# A minibinder interface with an ASCH domain-containing protein

The target is an ASCH domain-containing protein from Enterobacterales, and the binder is a 79-residue minibinder.

Target sequence: MISKEILAAKYPTAVYAAFGDSSELADELAELIASGVKTGSCGSLAGCIEENAFPVIGAYGIVENGSGVPVCVIRTTRLHLLRFSEMTDELARKEREGDLSLDYWKKEHQRFFEGEGTFTEDMEVIFEEFSLIERIQ

Starting binder sequence: SNEEFDLDALRAVSKKTFEEEGETDENIRTLLFAGYVLQLIQEHLKGKTMSELKALLAEKIRRGVAAIRAGVPLVDIFQ

The site spans the target's strands (R78, L79, L81, R83, E124, I126), a loop (F54 to I57) and a helix (L45, I49). The binder lays its second helix across this largely hydrophobic surface, while D8 and R11 of its first helix form salt bridges with target R83 and E124, respectively.

All structures and binding effects described here are computed rather than measured. Each mutant is compared with the parent sequence, meaning the best design up to that point.

## The first helix and the central hydrophobic patch

The prediction is that L7->Y weakens binding. In the binder's first helix, leucine rests against target L81 and E124, whereas the tyrosine mutant cannot be placed reliably. The larger ring may fit this spot poorly, and leucine stays.

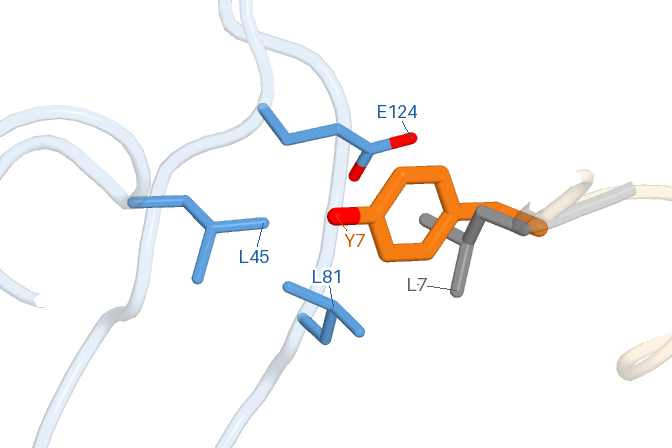
L7->Y beside target L45, L81 and E124, with the old side chain gray, the new one orange and target residues blue. The close-ups each come from a single predicted structure, whose polar contacts are dashed; the discussion ignores those that don't recur across predictions.

Bearing G35->Q and I41->M in its second helix, the binder is predicted to bind more strongly. Glycine only grazes target I57, but glutamine hydrogen-bonds to the backbone of P55 and I57 and lies against V56. Methionine keeps isoleucine's contacts with target L45, I49 and F54. The new hydrogen bonds are a plausible cause, although this mutant cannot separate the mutations. Both enter the parent sequence.

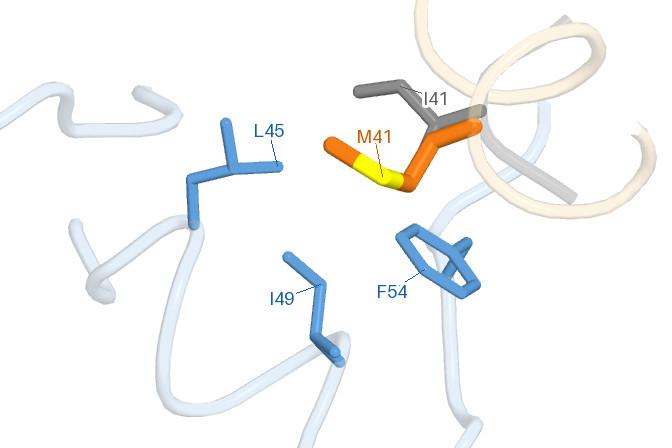
I41->M with target L45, I49 and F54.

One would expect the L38->F mutant to bind far more weakly than the parent sequence. Binder L38 sits centrally, among target F54, P55 and I126, and with phenylalanine no dependable complex emerges. The space probably cannot accommodate a rigid ring, and the mutation is discarded.

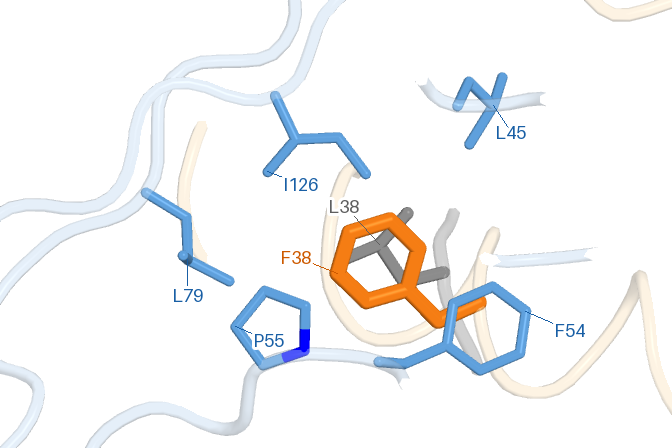
L38->F among target L45, F54, P55, L79 and I126.

The modelled interaction suffers greatly with M41->F and Q79->N together. In the parent sequence, M41 meets target L45, I49 and F54, while the C-terminal Q79 hydrogen-bonds to the backbone of target I57 and touches G58. The mutant's placement is uncertain, so added bulk at 41, shorter reach at 79, or both could be responsible. Neither is kept.

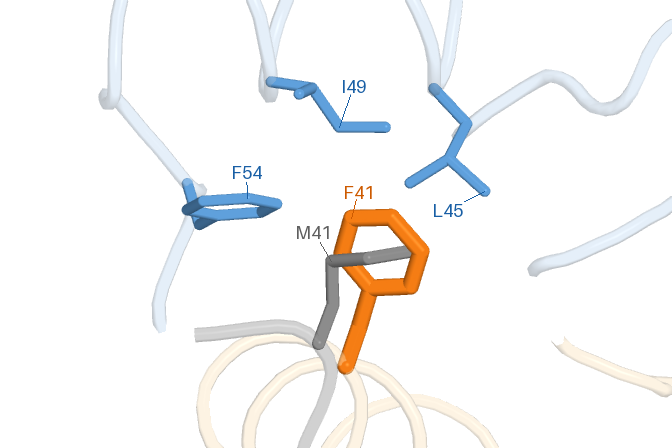
M41->F facing target L45, I49 and F54.

## The far end of the second helix and the target loop

Q42->M is predicted to weaken binding sharply. The binder's glutamine leans on F54 in the target loop, and although methionine might seem a natural partner for that ring, the mutant has no well-defined binding mode. The contacts do not explain the loss, and glutamine remains.

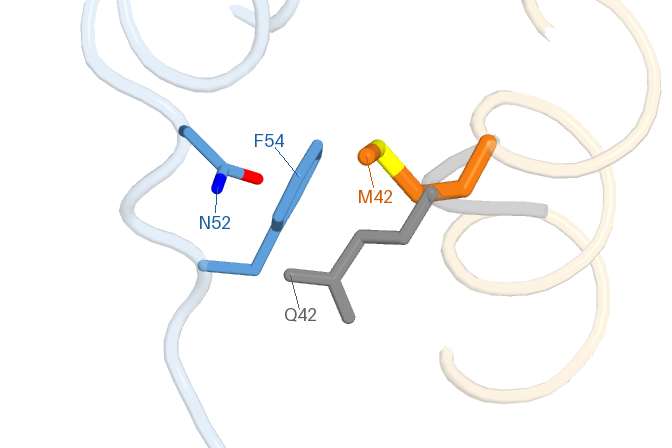
Q42->M near target N52 and F54.

With L45->Q in its second helix, the binder is computed to bind more strongly. Leucine packs against target I49, whereas glutamine only brushes I49, N52 and F54, which suggests a rim position suited to a polar group. Elsewhere, binder R11 trades a hydrogen bond to the backbone of target L81 for a salt bridge with E124, and approaches the like-charged R83. The cause may therefore not be local. The mutation is carried forward.

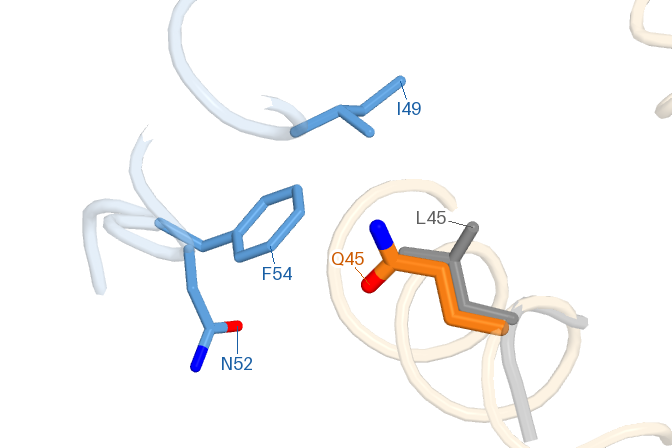
Binder L45->Q beside target I49, N52 and F54.

The Q79->R mutant is expected to bind much less tightly than the parent sequence. It replaces the amide that bonds to the backbone of target I57 beside G58, and no credible complex results. A longer, positively charged side chain may be unable to reproduce that geometry, and Q79 is retained.

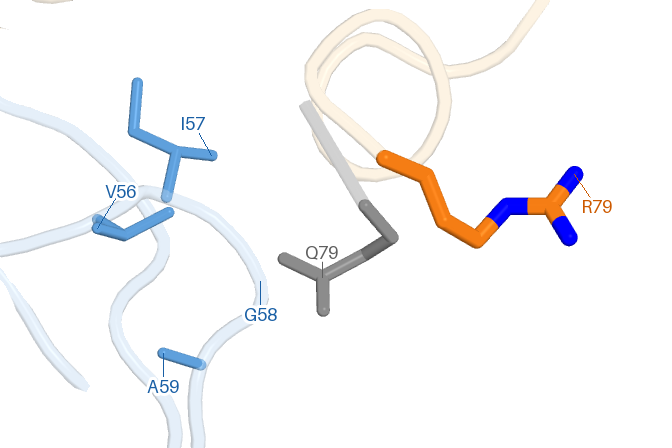
Q79->R alongside target V56, I57, G58 and A59.

The predicted interaction suffers heavily on the reversion Q35->G, which is not adopted. Glycine has no side chain to reach the backbone of target P55 and I57 or to cover V56, I57 and L79, and the binder's position becomes uncertain. Since M41 is still present, this mutant isolates the importance of Q35, which may also stabilize the helix better than glycine.

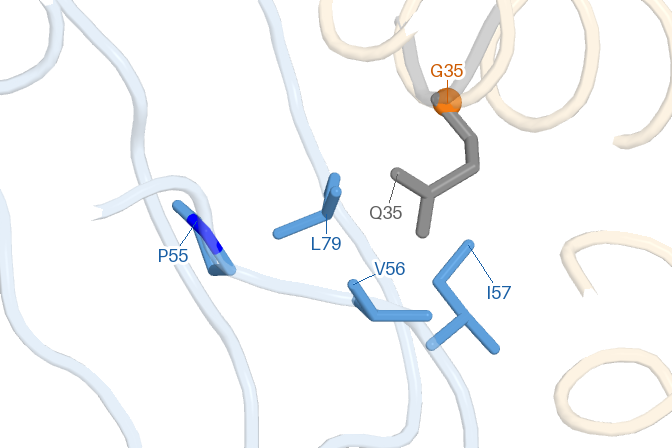
Q35->G laid onto the earlier design's pose, with target P55, V56, I57 and L79.

## The target strands and the adjoining loop

In the current parent sequence, L7->Y is predicted to weaken binding greatly. Tyrosine keeps leucine's contact with target L81 but loses E124. Binder R11 also loses its salt bridge to E124 and moves away from R83, while binder A34 parts from target H80. The ring seems to disturb the seating of both helices, and leucine again stays.

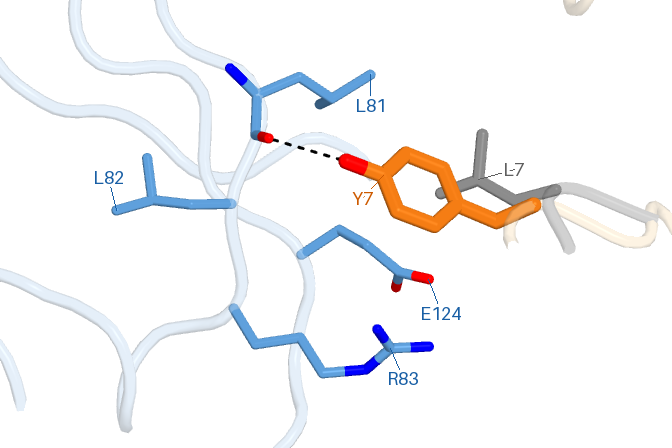
L7->Y with target L81, L82, R83 and E124.

Carrying L38->V and Q79->Y, the binder is modelled as binding far less strongly, with no reliable arrangement on the target. Valine may fall short of leucine's partners, target F54, P55 and I126, and tyrosine may fail to replace glutamine's hydrogen bond to target I57. Their effects cannot be separated, and both are dropped.

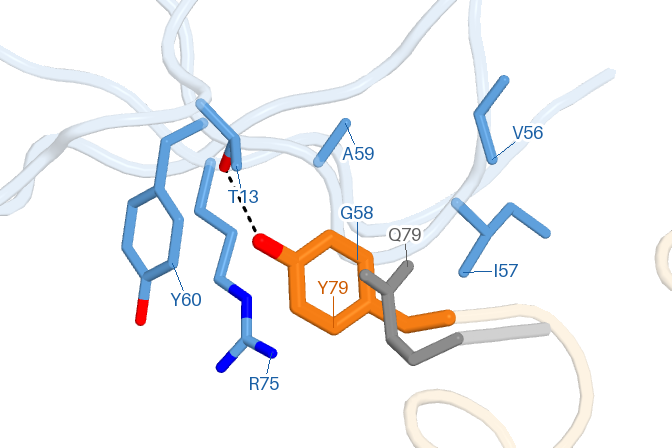
Q79->Y near target V56 to Y60, T13 and R75.

One would expect the mutant combining Q35->I and Q45->L to bind much more weakly, and it is set aside. No trustworthy complex is available, but an isoleucine side chain cannot hydrogen-bond to target P55 and I57. Leucine at 45, near target I49, also undoes an earlier gain, so both mutations may contribute.

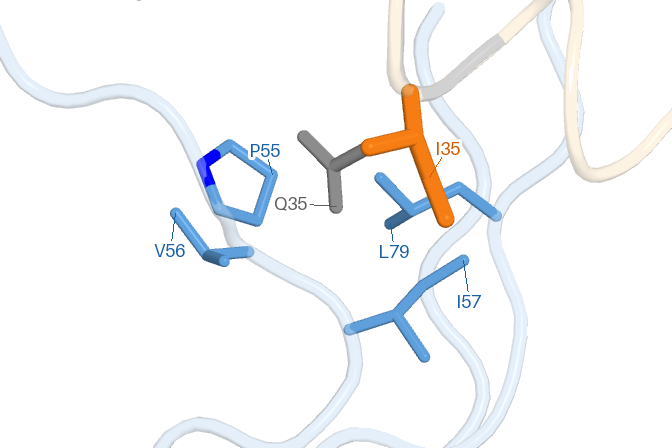
Q35->I laid onto the earlier design's pose, with target P55, V56, I57 and L79.

The computed interaction benefits greatly from L31->S, early in the second helix. Leucine lies against target I57, whereas serine hydrogen-bonds to the backbone of L79 in a target strand. Binder N27 now packs against and hydrogen-bonds to target R78, and binder R11 bonds to the backbone of target L81 and leaves R83, although binder V75 loses target G58. The small hydroxyl side chain plausibly lets the helix settle closer to the strand. S31 joins the parent sequence.

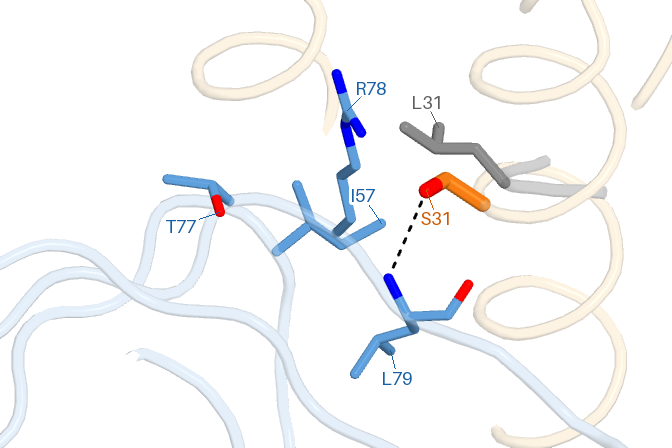
L31->S beside target I57, T77, R78 and L79.

The prediction for N27->D is that binding stays about the same. This second-helix position still rests on target R78, with a salt bridge replacing the hydrogen bond. The cost of desolvating the charge may offset the added attraction, and the parent sequence keeps asparagine.

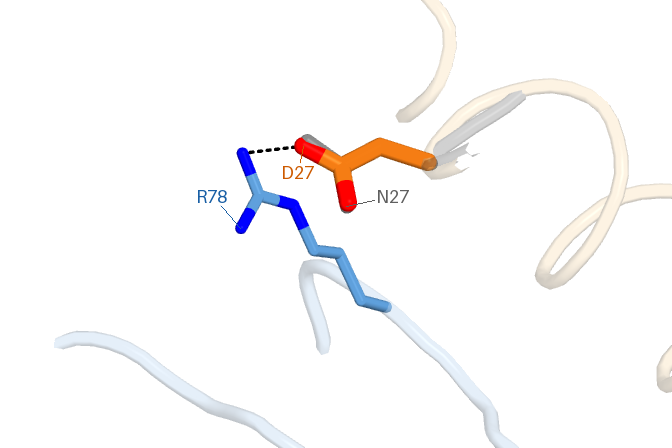
N27->D opposite target R78.

Bearing S31->L and L38->F, the binder is predicted to bind far less strongly and has no clear docking position. Leucine removes the hydroxyl that bonds to target L79, and phenylalanine may crowd target F54, P55 and I126. Each residue is also disfavored in an earlier single comparison, and neither is adopted.

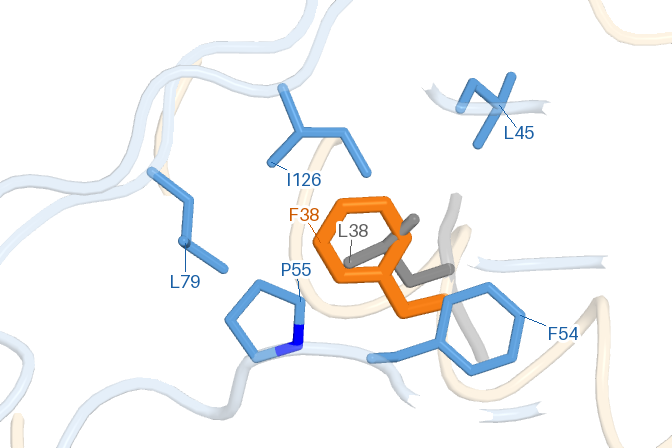
L38->F surrounded by target L45, F54, P55, L79 and I126.

## Polar contacts around target I57 and R78

The Q35->H mutant is expected to bind more weakly than the parent sequence and is not kept. Histidine still touches target V56 but loses L79 and the hydrogen bonds to P55 and I57. Binder L74 gains contact with target I57, while binder R11 nears the like-charged R83. Polarity alone appears insufficient without glutamine's reach and geometry.

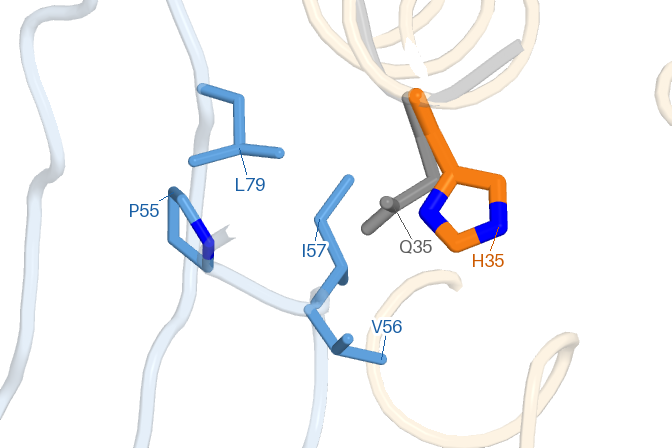
Q35->H with target P55, V56, I57 and L79.

The modelled interaction suffers when N27->W accompanies Q79->A. Tryptophan lies against target R78 without asparagine's hydrogen bond, and alanine gives up target I57 and G58 without finding a steady partner. Either loss could account for the result, and the parent sequence stands.

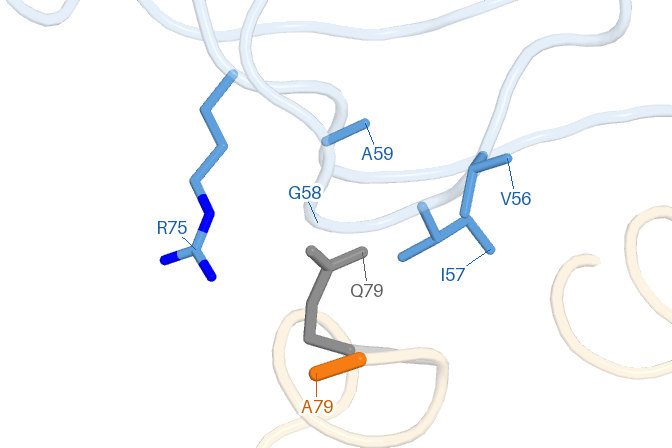
Q79->A near target V56 to A59 and R75.

## What the target asks of a binder

The best design carries L31->S, G35->Q, I41->M and L45->Q. It is predicted to bind far better than the start, with a confidently modelled interface.

Final binder sequence: SNEEFDLDALRAVSKKTFEEEGETDENIRTSLFAQYVLQLMQEHQKGKTMSELKALLAEKIRRGVAAIRAGVPLVDIFQ

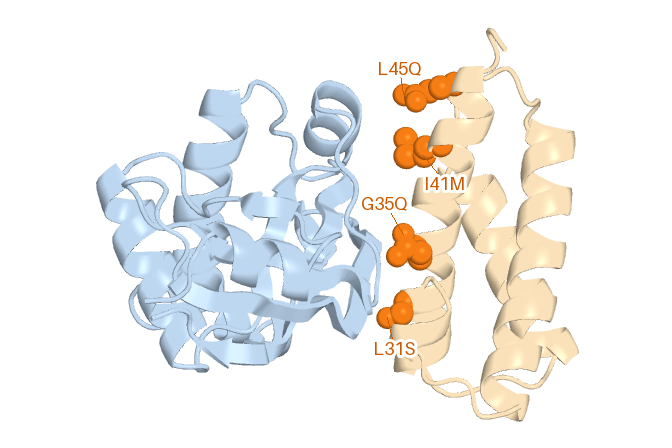
The final complex, with the target pale blue, the binder pale orange and side chains that differ from the start as orange spheres.

The predictions favor polar side chains that reach the target's backbone: a small serine at binder position 31 for target L79, and glutamine at 35 for target P55 and I57. Glutamine also appears preferred at 79, although only its replacement by arginine is tested alone. The accompanying hydrophobic contacts come from binder L7 on target L81, L38 among F54, P55 and I126, and M41 against the target helix, though methionine's advantage over isoleucine is unresolved.

Around the edge, the favored design has glutamine at 42 and 45, accepts asparagine or aspartate at 27, and pairs binder D8, R11 and D76 with target R83, E124 and R75, respectively. The predictions argue against aromatic bulk at 7 and 38, leucine at 31 and 45, methionine at 42, and mutations that give up hydrogen bonds to the backbone of the target loop.